Nanobody substitutions against MraZ

Target, the transcriptional regulator MraZ from unclassified Chloroflexota: MFIGSYEHTIDVKGRMAVPSRFREQLGEVMYVTRWLDKCLALYPESEFKKISDKLAALSQADVNARNFRRLFFSEATEVVPDKQGRINIAARLRQFAGISADDAQVIVVGVDNYIEIWALDAWNEAQDAVEENADSMAESLAKLGVF

Starting nanobody: EVQLVESGGGLVQPGGSLRLSCAASGRTSTTSMMAWFRQAPGQEREFVAGIFVHLGFTLYADSVRGRFTNSRDNSKNTLYLQMNSLRAEDTAVYYCAAQVVALFGNNTGELAYNYWGQGTLVTVSS

Structure prediction before any mutation:
Amino acid sequence: MFIGSYEHTIDVKGRMAVPSRFREQLGEVMYVTRWLDKCLALYPESEFKKISDKLAALSQADVNARNFRRLFFSEATEVVPDKQGRINIAARLRQFAGISADDAQVIVVGVDNYIEIWALDAWNEAQDAVEENADSMAESLAKLGVF
Amino acid sequence: EVQLVESGGGLVQPGGSLRLSCAASGRTSTTSMMAWFRQAPGQEREFVAGIFVHLGFTLYADSVRGRFTNSRDNSKNTLYLQMNSLRAEDTAVYYCAAQVVALFGNNTGELAYNYWGQGTLVTVSS
């Protein structure tokens, strides 16, 4: 279970230290890919395999499934932490997430079974938007039985 | 706040085509997904097509797959729905919707969307 958020930086070589609270749960091999918001998803190997298995079971005739599989896997990178516990975030993934070479401030967010990596300014904007929509989102979650 | 304004609805014969537009303004930088829904009289609002704004990945309802094309012009913050081979059952008010932050799970349900346009009427005469 990944819980909490941690401000980190990405260095000029594109490396990011993995928060110490997350390292044991992530294991030796991890996967980084684009996600649904303007952020990256970081998966432990076991969780990435669960997603891979679910996508492999989808019908090849389903155009949505076929396109999502292509998009999800084509941008995924396997990463292994170095001796200092840093992982390389590919330049194309940094560009997608809006992580600037000049201001590489990020926030690393635990989301139960996976981790999100956000540019700090994108995270702050997203959180402001959530706060502005809190009543509507609470109502939606109540209708889904979350509350 | 995000404001959504639909246009391009009208009367068309079966087999014809229409192109709907949805112009987004306001805090559009935090929008994760934009979608088209439609509602026929006496029916619940149903998902038609959506696009994950940052991924560019598009989803379609089975009933419109192959006939409708969803696309987005990021420079204009405008979502388009090209509707071809129109049928009488496509007659509905079409709504543009936007999702502020991606909700995990069902992105084809109307509860996932925070902002809605006023709608544009599409009539396909039989």

The site on MraZ includes a loop, Trp35 to Lys38, and helical stretches around Asn64 to Leu71 and Glu125 to Leu144. The nanobody starts with CDR2 against the loop and the first stretch, while CDR1 and CDR3 reach the loop and the second. Numbering is sequential along each chain rather than by an antibody scheme. All structures and binding outcomes here are computed, not measured.

Mutant 1. The L59Y variant is predicted to bind more strongly. In CDR2, tyrosine rests against the target's Asn64 as leucine does, and framework Arg65 gains a hydrogen bond to that asparagine. A broad ring with a polar tip may suit this amide better. The mutant becomes the running best.

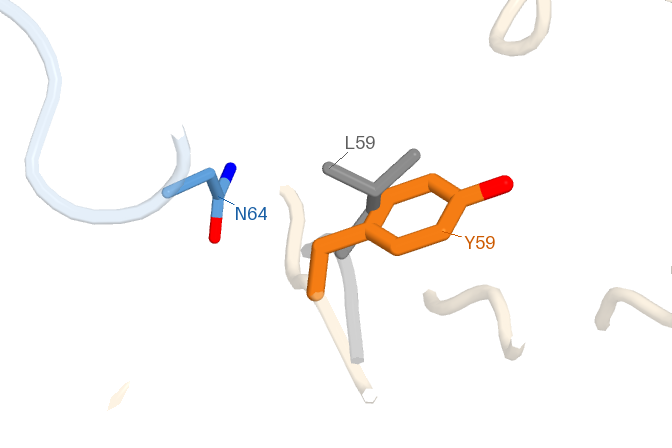
L59Y beside target Asn64, with the old side chain gray, the new one orange and target residues blue. Each close-up shows one of several predicted models, with close polar atoms joined by dashes; a bond that most other predictions lack is treated as absent in the text.

Mutant 2. Adding N107F, L111F and N114G to CDR3 is expected to tighten binding. Position 107 has no consistent contact before or after. Phe111 keeps leucine's contact with target Lys143, loses Leu144 and makes a backbone hydrogen bond to Ser140. Gly114 gives up a hydrogen bond to target Ser136 and only grazes it. Their contributions cannot be separated, and all three are carried forward.

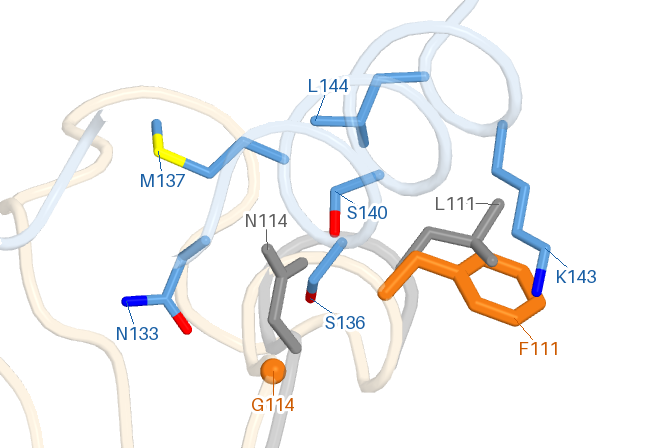
L111F and N114G near target Asn133, Ser136, Ser140, Lys143 and Leu144.

Mutant 3. L55N with F57S makes the binder far inferior to the running best in predicted binding, and no reliable pose emerges. In the running best, CDR2's Leu55 lies against target Arg34, Trp35, Leu36, Leu71 and Phe96, and Phe57 against Asn67 and Phe68. Small polar side chains probably cannot cover this largely hydrophobic patch.

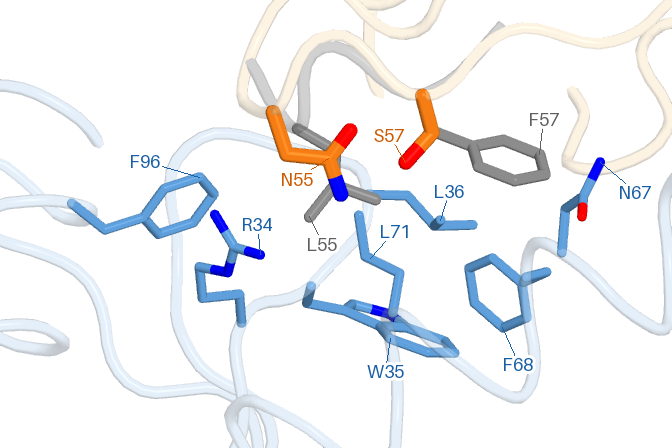
L55N and F57S laid onto the earlier design's pose, near target Trp35, Leu36, Phe68, Leu71 and Phe96.

Mutant 4. The computed effect of Y59I with V101I is a large reduction in binding. Ile59 still meets target Asn64, while CDR3's residue 101 moves from Met137 to Val130. Losing the ring at 59 could be responsible, as could the added bulk at 101.

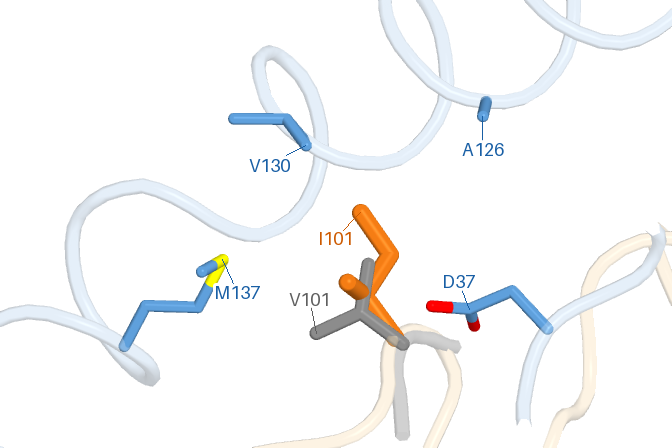
V101I among target Asp37, Ala126, Val130 and Met137.

Mutant 5. With Y115K, the binder is predicted to hold the target more tightly. At the end of CDR3, tyrosine's hydrogen bond to target Asn133 goes, and lysine lies along Asn133 and Ser136. A flexible, positive side chain may suit this polar surface near the acidic Glu132, although no salt bridge from it appears. This becomes the running best.

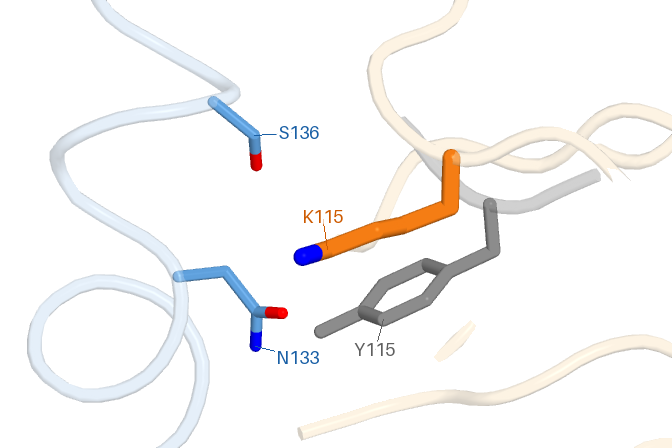
Y115K beside target Asn133 and Ser136.

Mutant 6. A102K is strongly unfavorable for predicted binding. CDR3's Ala102 sits on target Leu36 and hydrogen bonds to Asp37 through its backbone. Lysine trades both for a salt bridge to Asp37, and the binder's Val100 loses Ala129 and Asn133. The long side chain seems to unseat the loop, which the charge pair does not make up for.

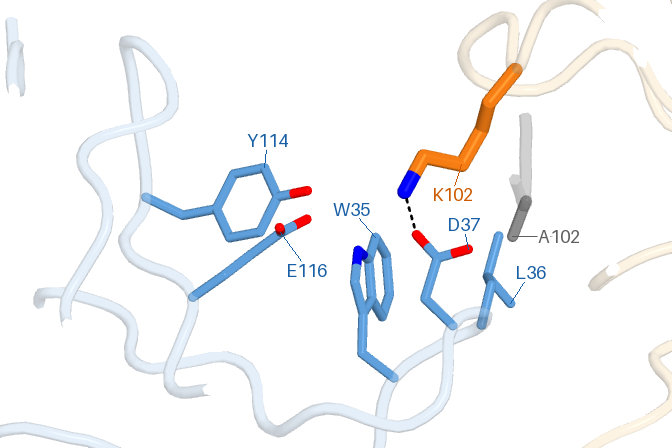
A102K near target Trp35, Leu36 and Asp37, with the old binder laid onto the new pose.

Mutant 7. The F104Y variant is predicted to bind about as strongly as the running best. CDR3's Phe104 touches target Leu36 and Phe68, whereas tyrosine finds no lasting contact. A hydroxyl may be a poor match for these nonpolar partners, but the contacts do not explain why the loss costs so little. Phe104 stays.

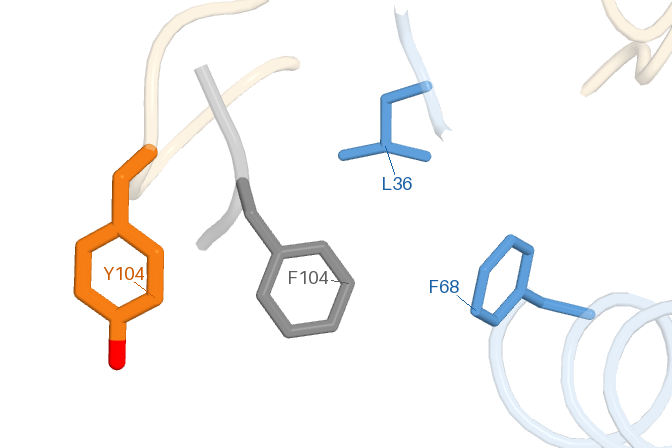
F104Y near target Leu36 and Phe68.

Mutant 8. Adding F57V and Q99N should make binding much weaker, according to the model, which finds no dependable pose. Phe57 covers target Asn67, Phe68 and Leu71 in the running best, while CDR3's Gln99 only brushes Met137 and Ser140. Valine's short reach is the likelier cause, though it is not tested alone.

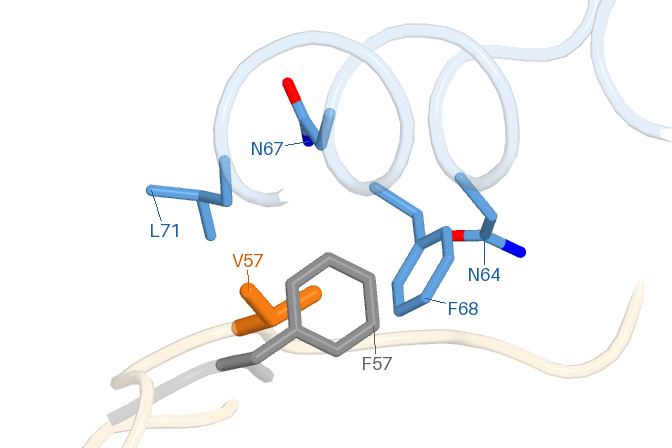
F57V near target Asn64, Asn67, Phe68 and Leu71.

Mutant 9. G114Q with K115Y leaves the binder well below the running best in modelled binding. Gln114 presses on target Met137, where glycine only skims Ser136 and Ser140. Tyr115 regains its hydrogen bond to Asn133, but the binder's Val100 loses Asn133 and Phe111 loses Leu144. Besides undoing the gain from lysine, this pair may crowd CDR3 against the helix.

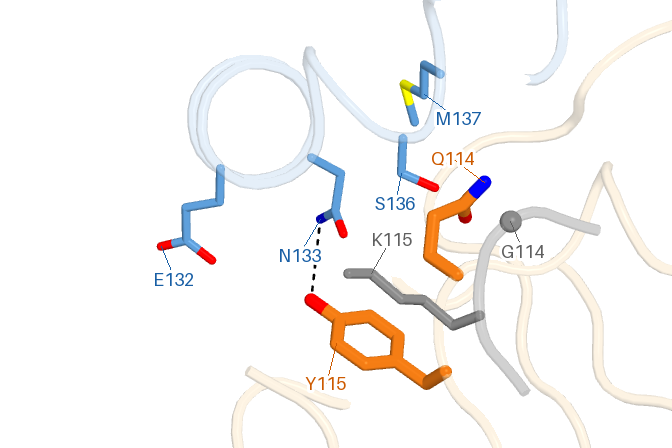
G114Q and K115Y near target Glu132, Asn133, Ser136 and Met137.

Mutant 10. The predicted effect of V100S, A102Y and K115N is a steep drop in binding. Ser100 exchanges valine's packing on target Ala129, Val130 and Asn133 for a hydrogen bond to Asn133. Tyr102 keeps alanine's contacts, but the binder's Phe104 leaves Leu36, and Asn115 hardly reaches Asn133. Lost packing is a plausible cause, with no single substitution isolated.

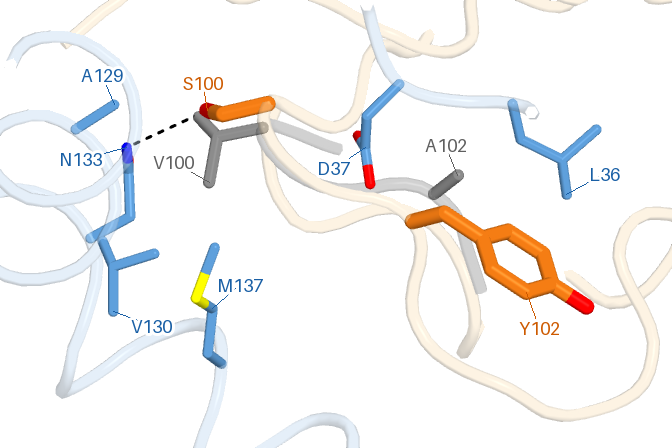
V100S and A102Y near target Leu36, Asp37, Ala129, Val130 and Asn133.

Mutant 11. With V101L and F111M, the binder is expected to hold the target more loosely. Leu101 presses on target Asp37 and Val130, which valine only grazes. Met111 keeps Lys143 and Leu144 but lacks the backbone hydrogen bond to Ser140. Either crowding at 101 or the lost bond could account for the result.

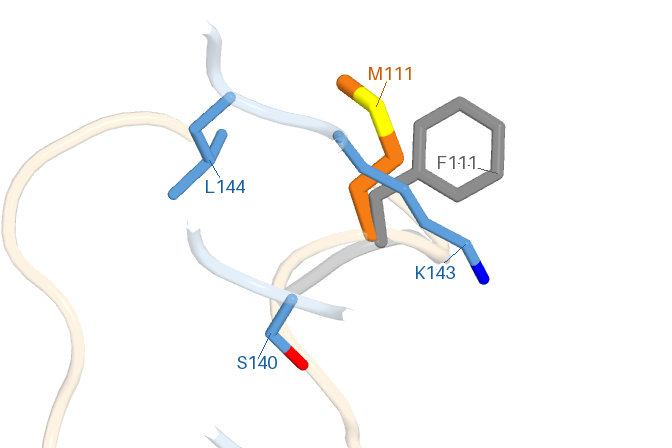
F111M beside target Ser140, Lys143 and Leu144.

Mutant 12. F52L, Y59N and V100I together are very unfavorable for computed binding. In CDR2, residue 52 shifts from target Leu36 to Phe68, Leu55 loses Leu71, and Asn59 stays on Asn64. Ile100 adds Met137 to valine's contacts. Removing two aromatic rings may disturb CDR2 more than that addition can offset.

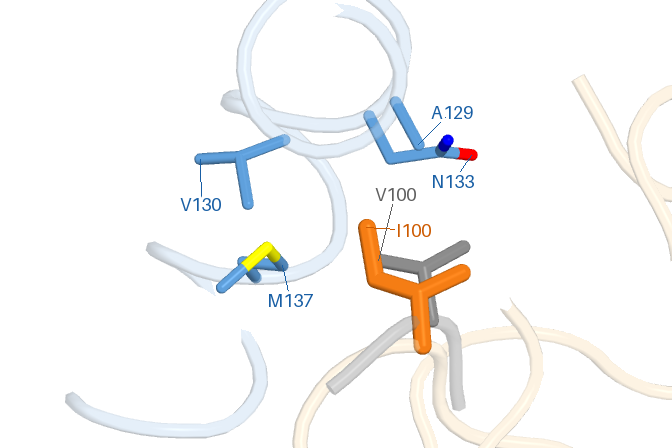
V100I against target Ala129, Val130, Asn133 and Met137.

Mutant 13. The Y59V variant is predicted to bind far less strongly. Valine still touches target Asn64, but framework Tyr60 and Arg65 lose their hydrogen bonds to it, and Arg65 also leaves Val63. This lone substitution suggests that tyrosine helps hold the neighboring framework against the target.

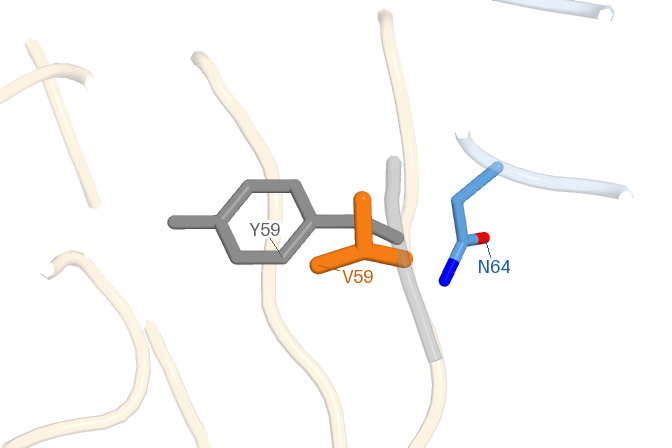
Y59V beside target Asn64.

Mutant 14. Adding T28G and F52Y is predicted to make binding tighter. In CDR1, Thr28 has no regular partner, whereas Gly28 forms a backbone hydrogen bond to target Asn133, and the adjacent Arg27 gains packing on Glu132. Tyr52 keeps phenylalanine's contact with target Leu36. Glycine may let the loop approach more closely, but the credit cannot be divided. Both are carried forward.

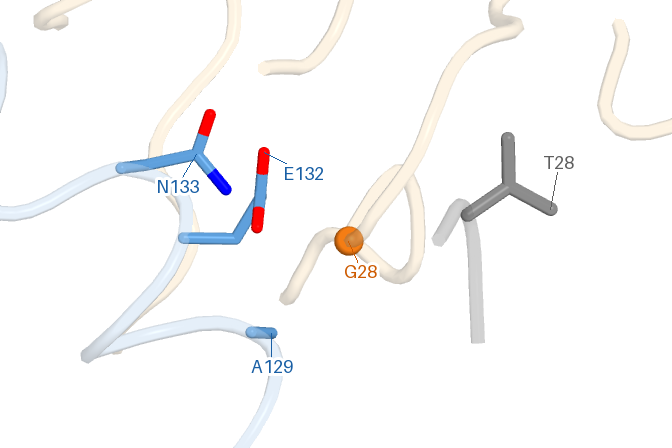
T28G near target Ala129, Glu132 and Asn133, with the old binder laid onto the new pose.

Mutant 15. Y52R with Y113A puts predicted binding far behind the running best, with no trustworthy pose. The first substitution replaces a ring on target Leu36 with a charged side chain, probably a poor fit. The second removes a CDR3 tyrosine that scarcely meets Ser140 but might support the loop's shape.

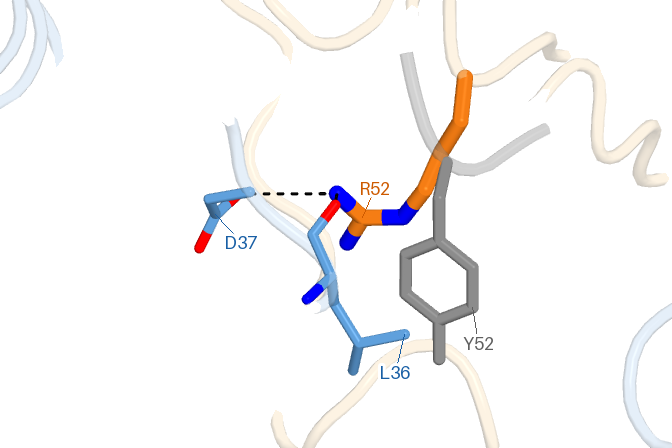
Y52R near target Leu36 and Asp37.

Mutant 16. The modelled effect of G28F is a reduction in binding. The backbone hydrogen bond to target Asn133 disappears, and phenylalanine, like the original threonine, finds no stable partner. This supports the idea that the position contributes through a backbone free to approach the helix.

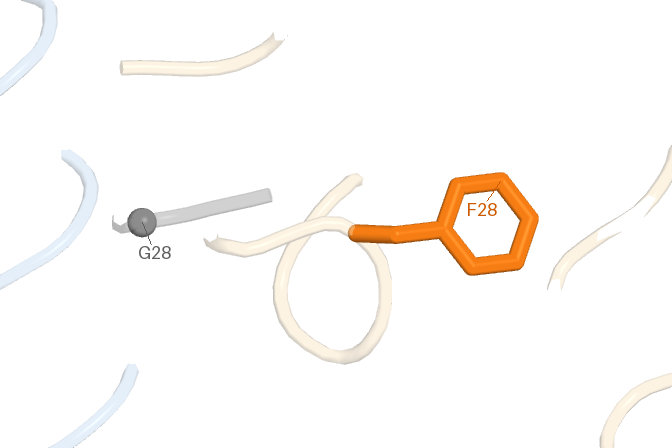
G28F, with the old binder laid onto the new pose and no target residue close enough to draw.

Mutant 17. With F57L and Q99Y, the binder is predicted to bind much more loosely, and its pose is uncertain. The pair removes the ring lying on target Asn67, Phe68 and Leu71, along with the glutamine that now hydrogen bonds to Ser140. Either loss could matter.

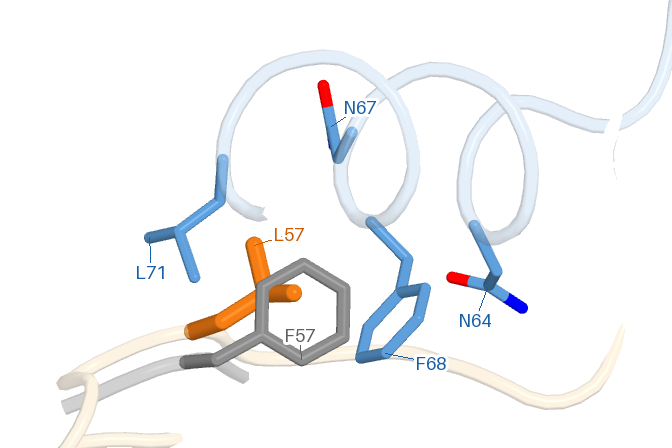
F57L near target Asn64, Asn67, Phe68 and Leu71.

The best design overall is mutant 14, carrying T28G, F52Y, L59Y, N107F, L111F, N114G and Y115K. It has a confidently modelled interface and is predicted to bind far better than the starting nanobody.

Final sequence: EVQLVESGGGLVQPGGSLRLSCAASGRGSTTSMMAWFRQAPGQEREFVAGIYVHLGFTYYADSVRGRFTNSRDNSKNTLYLQMNSLRAEDTAVYYCAAQVVALFGNFTGEFAYGKWGQGTLVTVSS

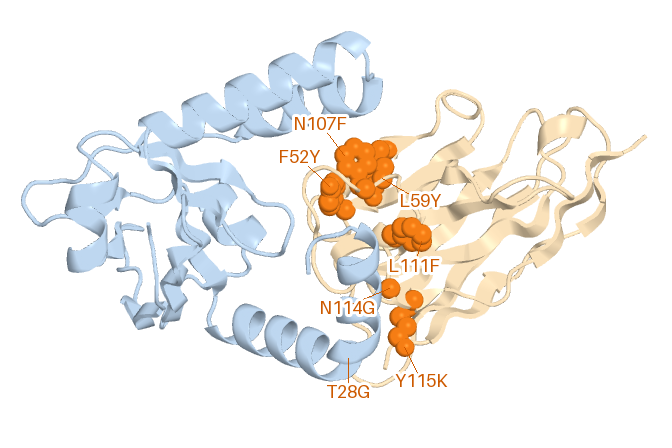
The final complex, with the target pale blue, the binder pale orange and side chains that differ from the start as orange spheres.

Against MraZ, the predictions favor a hydrophobic, aromatic CDR2: a ring at 52 on target Leu36, Leu55 in the patch around Trp35, Leu71 and Phe96, and Phe57 over Phe68. Every mutant altering 55 or 57 loses a reliable pose, though each carries a second substitution. Tyr59 is preferred to leucine or valine beside target Asn64.

Along the target's Glu125 to Leu144 stretch, the predictions favor Gly28 and Lys115 near Asn133 and Ser136. With less direct evidence, they also favor Val100, Val101 and Gly114 as compact residues, and Phe111 against Lys143 and Leu144. Ala102 suits the approach to target Leu36 and Asp37, while position 104 accepts phenylalanine or tyrosine. They argue against shrinking the CDR2 rings, placing polar side chains on the hydrophobic patch, adding bulk at 28, and giving up close packing and backbone hydrogen bonds for a salt bridge at 102.